# Nanobody substitutions against a protein-glutamate methylesterase

## The starting design

The target is a protein-glutamate methylesterase from Thermoanaerobacteraceae, possibly a single domain of it.

Target sequence: MKNKCIVLIGSSTGGPRALEYLLSSLPENIGVPFIVVQHMPQKFTSLMAERLDIKCKIKVKEAEDGEVVRSDVAYITPGDKHLLLVKEGDEVKIKLLEQFDSIYKPSIDATFISASKLDSCIIAVILTGMGSDGSKGIRFLKEKKAFIISQDVESSIAKGMPYSAIKTGLVDKILPLDKIPQEIIEKVREFYGNQSIY

Starting nanobody: DVQLVESGGGVVQPGGSLRLSCVASGYTFKDFNMGWYRQAPGKEREKVAHIFTAGYAKYADSAKGRFTISRDESKNTVYLQMNSLRPEDTAAYYCRAQPGVGALDYWGQGTLVTVSS

Modelled complex:
Amino acid sequence: MKNKCIVLIGSSTGGPRALEYLLSSLPENIGVPFIVVQHMPQKFTSLMAERLDIKCKIKVKEAEDGEVVRSDVAYITPGDKHLLLVKEGDEVKIKLLEQFDSIYKPSIDATFISASKLDSCIIAVILTGMGSDGSKGIRFLKEKKAFIISQDVESSIAKGMPYSAIKTGLVDKILPLDKIPQEIIEKVREFYGNQSIY
Amino acid sequence: DVQLVESGGGVVQPGGSLRLSCVASGYTFKDFNMGWYRQAPGKEREKVAHIFTAGYAKYADSAKGRFTISRDESKNTVYLQMNSLRPEDTAAYYCRAQPGVGALDYWGQGTLVTVSS
């Protein structure tokens, strides 16, 4: 059996454009799943998922409760839910909740904290947005040695979330948006290069 | 190593159908994304269809509505059902297996499809 990485992406103001750039820059065989938390109302997350699926080489869909997380799929969190990642046996599954202790819905912190309880390799990305959602979650993720990327302030339409993440002192890489896809690809290659092969 | 063997090519009239098969051997088929590509004489190889390990499929614009990619894990086989064939579909068709960004892809030797009256 292979351990797999999971990529988590949190965004808010300016996020849809940043997500389109990031996800459409990924190869079809990236070999990892993506979990996306964008601060956005429920009717728009469905539309965003459809639009991104057309523009991306990987599959993009809105997340469904109870589904198994699969490589080369990006799961968009429904705007009226919180998304938790749960280990069941050898699989990681999506659990959607109506309620979580956060002023944000969907909450980036909720997803990040849930992922910190997994045995999986975690790469977490904070993109443009207002506020500070995700920064609490980064603290939990870093205790499990996750690799944390923040979009730099200069390339962020709204700098609150990147600034808050950077201010934690826990971000491993601060990058302009256009460099983030390649960093993810390289980290995934490093992970596969370090695994025992067959 | 992984070997990919395509079959099912041939000569067919415009409007006809063909079903291509690609049998994979060597490793567990379920772990690879699979795809079909084609190359007409003097042209660059182009993607036709792609199927993820998760079972989702994506198609080139030229194939949408006419071609269907599918996989059968029990037979380690990926298929391309080609309907409503046109002369511009004439090409060598290649199967591709993609283990992931950290590994090299595998290609078959190709099967020839000719669409002409």

Numbering is sequential along each chain, not by an antibody scheme. All structures and binding outcomes here come from prediction, not measurement.

The binder surrounds target E28 with N33, Y37, K47, H50, R96 and Q98. In CDR2, F52 and Y56 lie against the surface around target K59, while K58 bonds to the backbone of target D53, C56 and I58. In CDR3, V101 rests between target I30 and the helix carrying V188 and R189.

## Around target E28

Step 1 combines Q98R and P99R. Binder Q98 hydrogen-bonds to target E28 and packs against E28 and N29, while P99 has no stable contact. The variant is a better predicted binder than the start, and both substitutions are kept. R98 forms a salt bridge with E28 and a hydrogen bond to N29, though binder H50 and R96 lose their bonds to E28. R99 sits near the like charge of target K2. The new salt bridge may explain the gain, but neither arginine is tested alone.

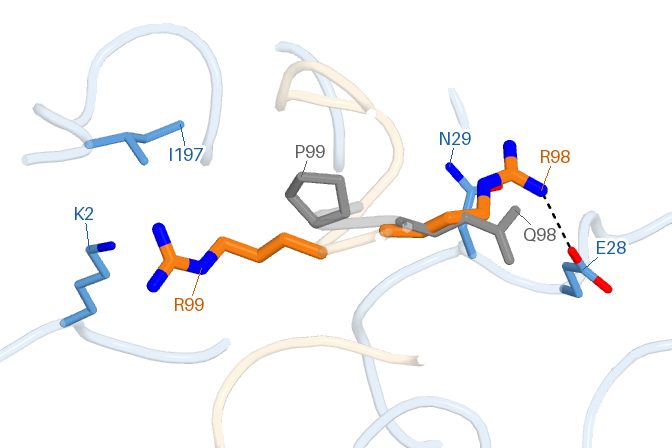
Q98R and P99R near target K2, E28 and N29, with old side chains gray, new ones orange and target residues blue. Here and below, any dashes link polar atoms that lie close in one sampled model; the discussion ignores those that don't recur across predictions.

Step 2 makes H50R and G102I. Binder H50 packs against target E28, and G102 grazes target R189. The pair leaves the modelled hold looser than in the best design so far. R50 adds a salt bridge to E28, and I102 meets target Y192. Another cation beside E28 may be redundant, or CDR3 may need its glycine.

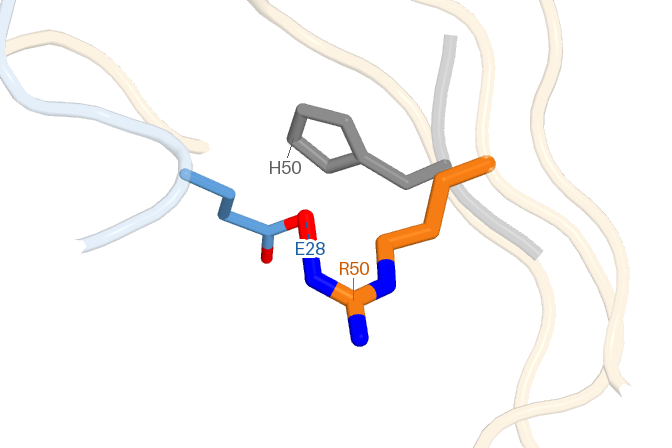
H50R beside target E28.

Step 3 introduces N33S, replacing a CDR1 side chain that hydrogen-bonds to target D72. What we see is tighter predicted binding, so S33 is carried forward. The serine only brushes D72. The contacts do not explain the gain, though a smaller residue may fit here more easily.

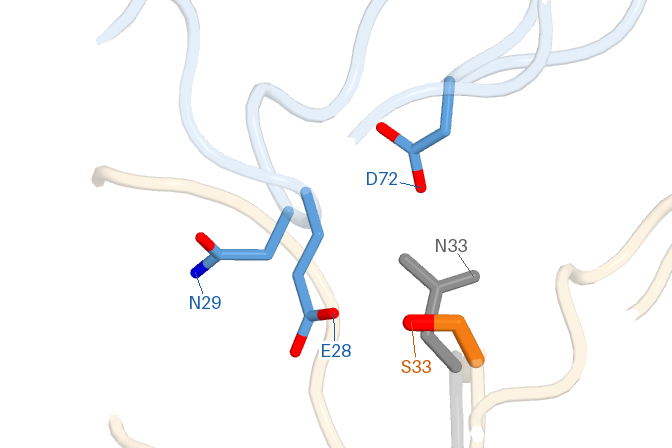
N33S with target E28, N29 and D72.

## The CDR3 tip, CDR1 and CDR2

Step 4 pairs G102D with A103E. Binder G102 lightly touches target R189, and A103 has no lasting contact. Computed binding comes out weaker than for the best design so far. E103 forms a salt bridge with R189, and D102 finds no partner. Binder Y37 loses its hydrogen bond to target E28, and R98 and V101 lose theirs to target N29, which may outweigh the new charge pair.

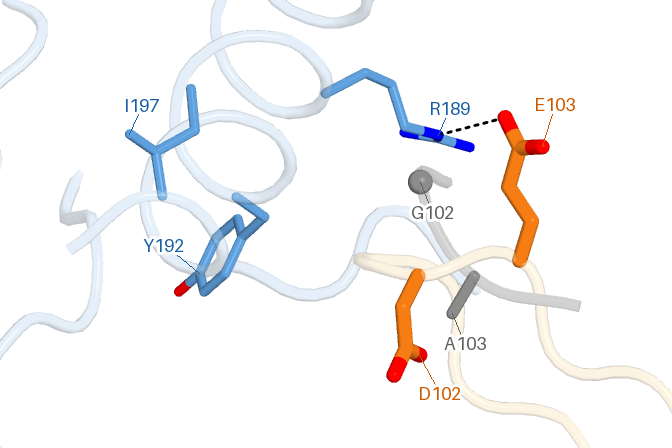
G102D and A103E near target R189, Y192 and I197.

Step 5 makes D31E, at a CDR1 position with no steady target contact. The variant is predicted to bind far less strongly than the best design so far. E31 also makes no contact, yet binder R98 loses its bonds to target E28 and N29. The effect is presumably indirect, perhaps through the shape of CDR1.

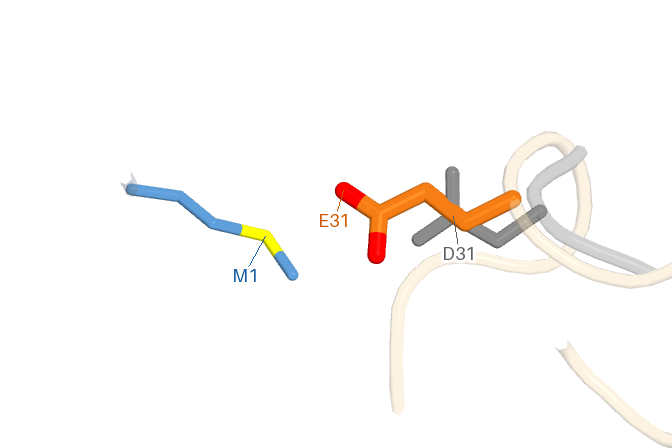
D31E near target M1.

Step 6 combines Y56D and V101L. Binder Y56 lies against target K59, K61 and V73. V101 packs against target I30, I185, V188 and R189, with a backbone hydrogen bond to N29. The variant is a much worse predicted binder than the best design so far. D56 reaches only K59, while L101 keeps the packing but loses the backbone bond. Aspartate complements lysine in charge, but probably cannot replace a ring covering valine and the lysines' hydrocarbon stems.

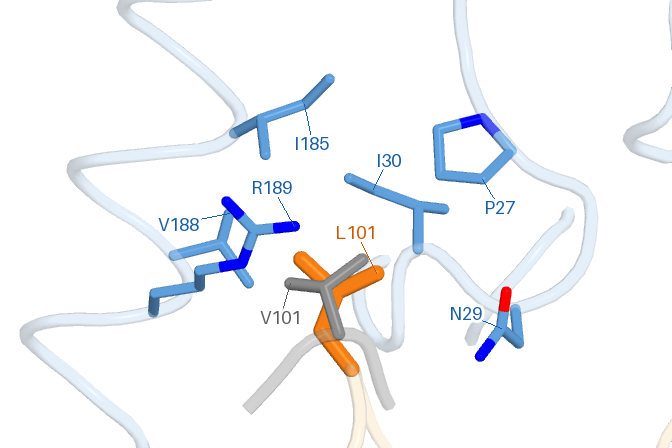
V101L among target P27, N29, I30, I185, V188 and R189.

Step 7 tries D31F, again replacing the aspartate that has no stable partner. It leaves the modelled hold far looser than in the best design so far. F31 just grazes target K4, while binder Y37 loses its bond to target E28 and binder K58 its salt bridge to target D53. With glutamate also costly, aspartate itself may help shape this loop.

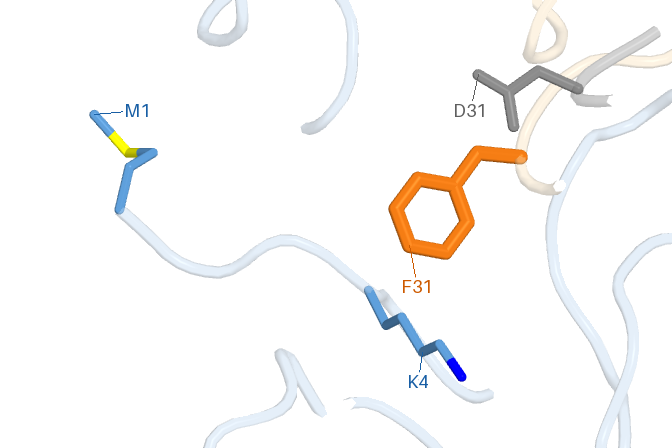
D31F near target M1 and K4.

Step 8 introduces G100S and V101T. Binder G100 skims target N29, I30, G31 and Y192, and V101 occupies its pocket by I30 and V188. We see much looser predicted binding. S100 hydrogen-bonds to the backbone of N29 and G31, but T101 leaves the pocket for Y192. Threonine's hydroxyl may suit that largely nonpolar site poorly, or serine may redirect the loop.

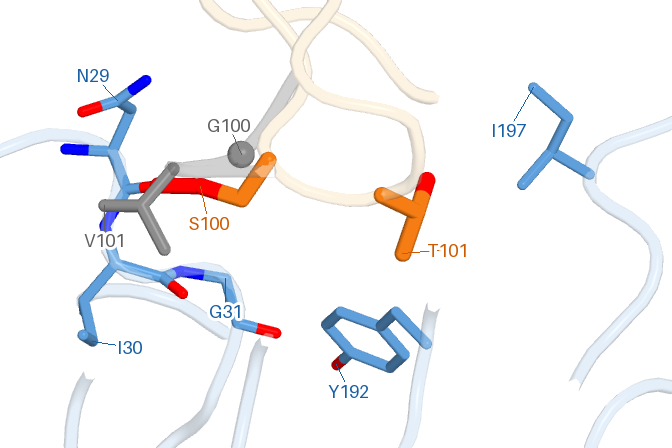
G100S and V101T near target N29, I30, G31 and Y192, with the old binder laid onto the new pose.

## The central face

Step 9 makes F52Y and R98G. Binder F52 packs against target I58, K59 and D72, and R98 bonds to target E28 and N29. Computed binding comes out far weaker than for the best design so far. Y52 keeps the packing and adds a hydrogen bond to the backbone of target K57, while G98 hardly reaches N29. Losing the arginine is the likelier cause, although it is not isolated.

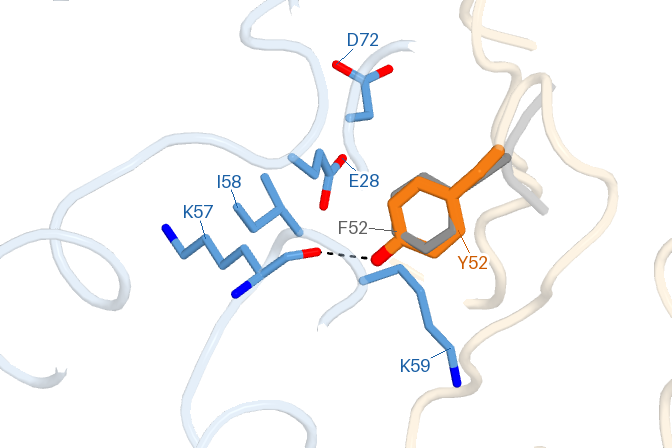
F52Y with target E28, K57, I58, K59 and D72.

Step 10 makes R96H, at a position with no steady target contact in the best design so far. The variant is predicted to bind much less strongly. H96 makes no contact either, but binder Y37 and H50 lose theirs with target E28. R96 may organize neighboring side chains, or supply positive charge near E28.

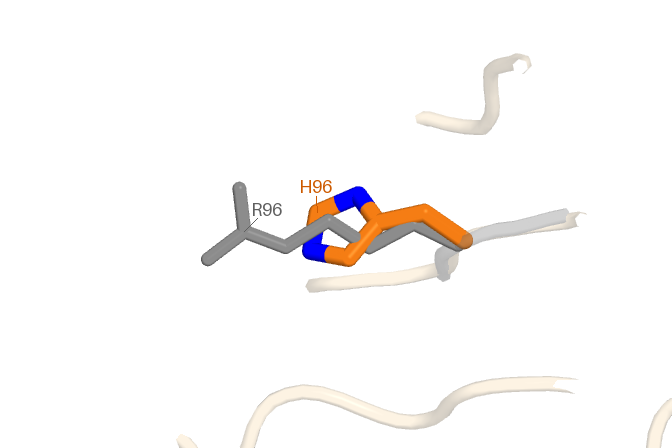
R96H, with the old binder laid onto the new pose and no target residue close enough to draw.

Step 11 pairs Y56K with V101I. Binder Y56 covers target K59, K61 and V73, and V101 sits against target I30 and the helix. The variant is a far worse predicted binder than the best design so far. The pose shifts, and K56 bonds to the backbone of target K57 and I58, while I101 retains most of valine's contacts. As with Y56D, the missing ring is a plausible cause.

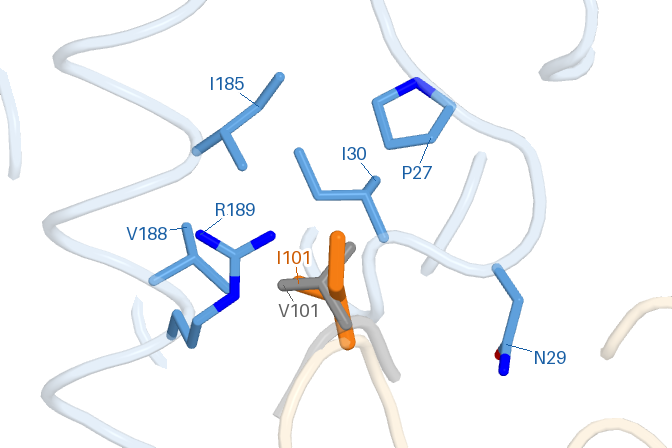
V101I among target P27, N29, I30, I185, V188 and R189.

Step 12 combines S33R and T53F. Binder S33 and T53 lightly touch target D72 and S71, respectively. The pair leaves the modelled hold much looser than in the best design so far. No reliable pose emerges, so new contacts cannot be read. There may be too little room for one or both large side chains.

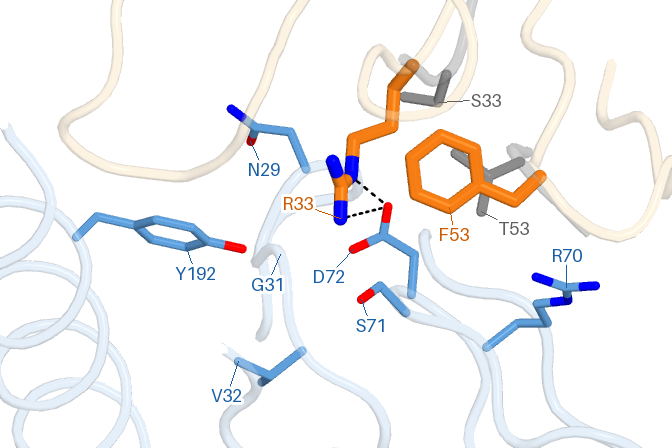
S33R and T53F with target residues including R70, S71 and D72.

Step 13 introduces H50K and R98Y. Both old residues meet target E28, H50 by packing and R98 by a salt bridge. We see far looser predicted binding. K50 bonds to the E28 backbone and pairs with target D72, while Y98 only packs against E28 and N29. Binder R96 regains its salt bridge to E28, apparently without compensating. This again suggests that arginine matters at 98, though a lysine at 50 could share the blame.

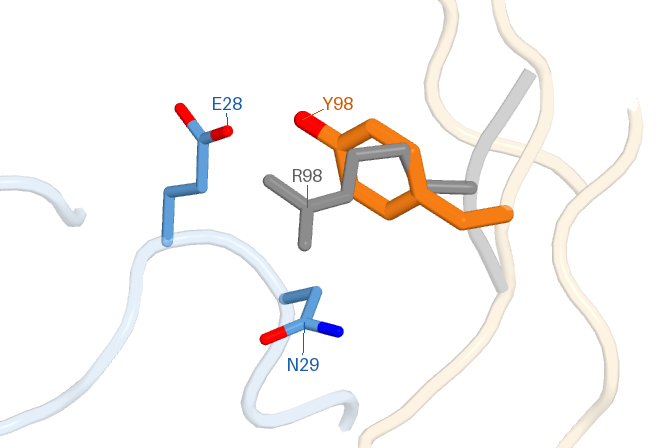
R98Y beside target E28 and N29.

## The CDR3 pocket and the periphery

Step 14 makes V101L alone. Binder V101 packs against target I30, I185, V188 and R189 and bonds to the N29 backbone. Computed binding comes out about equal to the best design so far, and valine stays. L101 fills the same pocket without the backbone bond. The site seems to accept either aliphatic residue, which points to Y56D as the main cost in step 6.

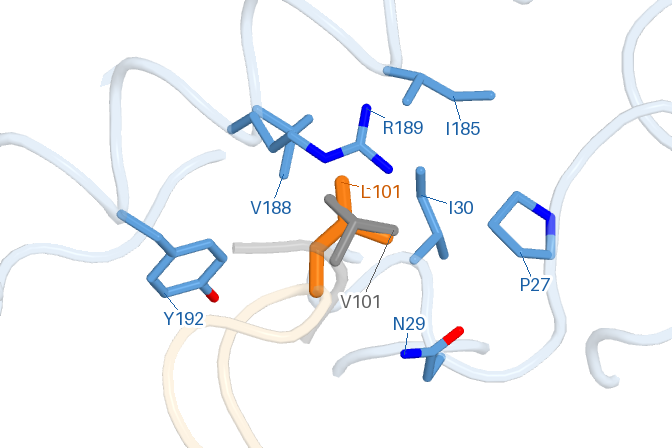
V101L with target residues including I30, I185, V188 and R189.

Step 15 pairs Y27F with Y106L, replacing binder tyrosines that have no stable target contact. The variant is predicted to bind more strongly than the best design so far, and both substitutions are kept. Neither new residue makes steady contact. However, binder V101 gains a backbone hydrogen bond to target I30, and A103 packs against target Y192. The pair may seat CDR3 better, even though R98 loses its hydrogen bond to target N29.

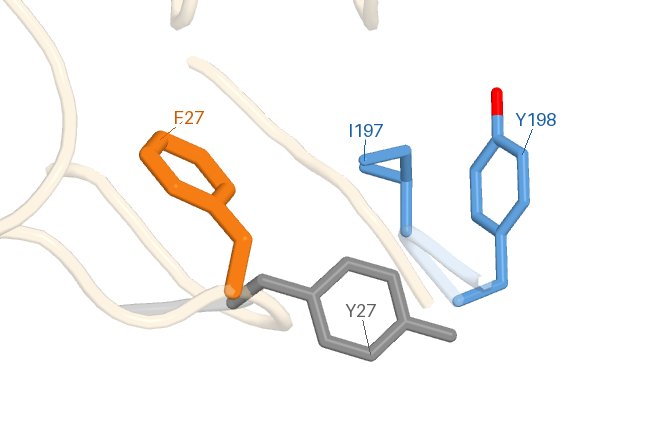
Y27F near target I197 and Y198.

Step 16 combines A54M and V101D. Binder A54 packs against target R70, and V101 sits in its pocket, bonded to the backbone of target N29 and I30. The variant is a much worse predicted binder than the best design so far, and has no dependable pose. Burying a carboxylate beside I30 and V188 is probably costly, and methionine may also crowd R70.

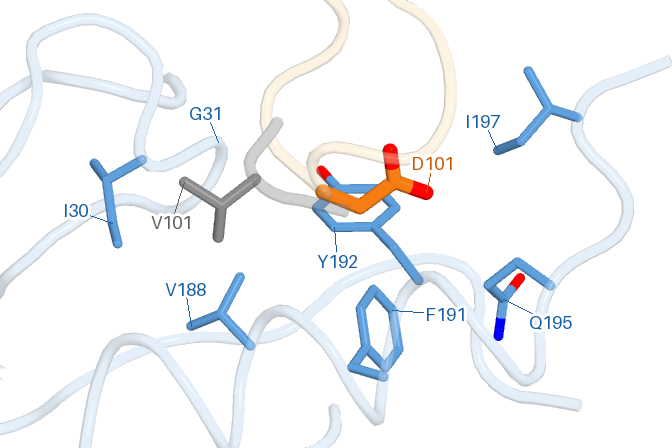
V101D near target I30, V188 and Y192, with the variant laid onto the earlier design's pose.

## The resulting interface

The best design overall comes from step 15 and carries Y27F, N33S, Q98R, P99R and Y106L. It is predicted to bind far better than the start, with a confidently modelled interface.

Final sequence: DVQLVESGGGVVQPGGSLRLSCVASGFTFKDFSMGWYRQAPGKEREKVAHIFTAGYAKYADSAKGRFTISRDESKNTVYLQMNSLRPEDTAAYYCRARRGVGALDLWGQGTLVTVSS

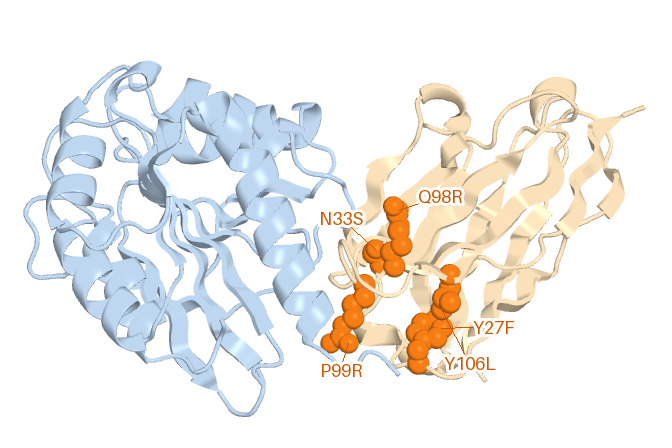
The final complex, with the target pale blue, the binder pale orange and side chains that differ from the start as orange spheres.

The predictions favor a binder that meets target E28 with arginine at 98, supported by Y37, K47 and H50. In CDR2, they favor aromatic packing, with F52 on target I58, K59 and D72 and Y56 on target K59, K61 and V73. Binder K58, never varied, holds target D53 and the nearby backbone. Position 101 suits valine or leucine, packed against target I30 and V188. Binder R99 and A103 rest on target Y192, and V2 and L104 on target Y198.

The predictions also favor a small residue at 33 and the F27 and L106 pair. They argue against replacing D31 or R96, although neither steadily touches the target. With less certainty, since these substitutions come in pairs, they disfavor charge at 56, polarity at 101, arginine or lysine at 50, bulk at 33, 53 or 54, and loss of the glycines at 100 and 102. A new salt bridge or hydrogen bond does not by itself signal stronger predicted binding, especially when existing contacts give way.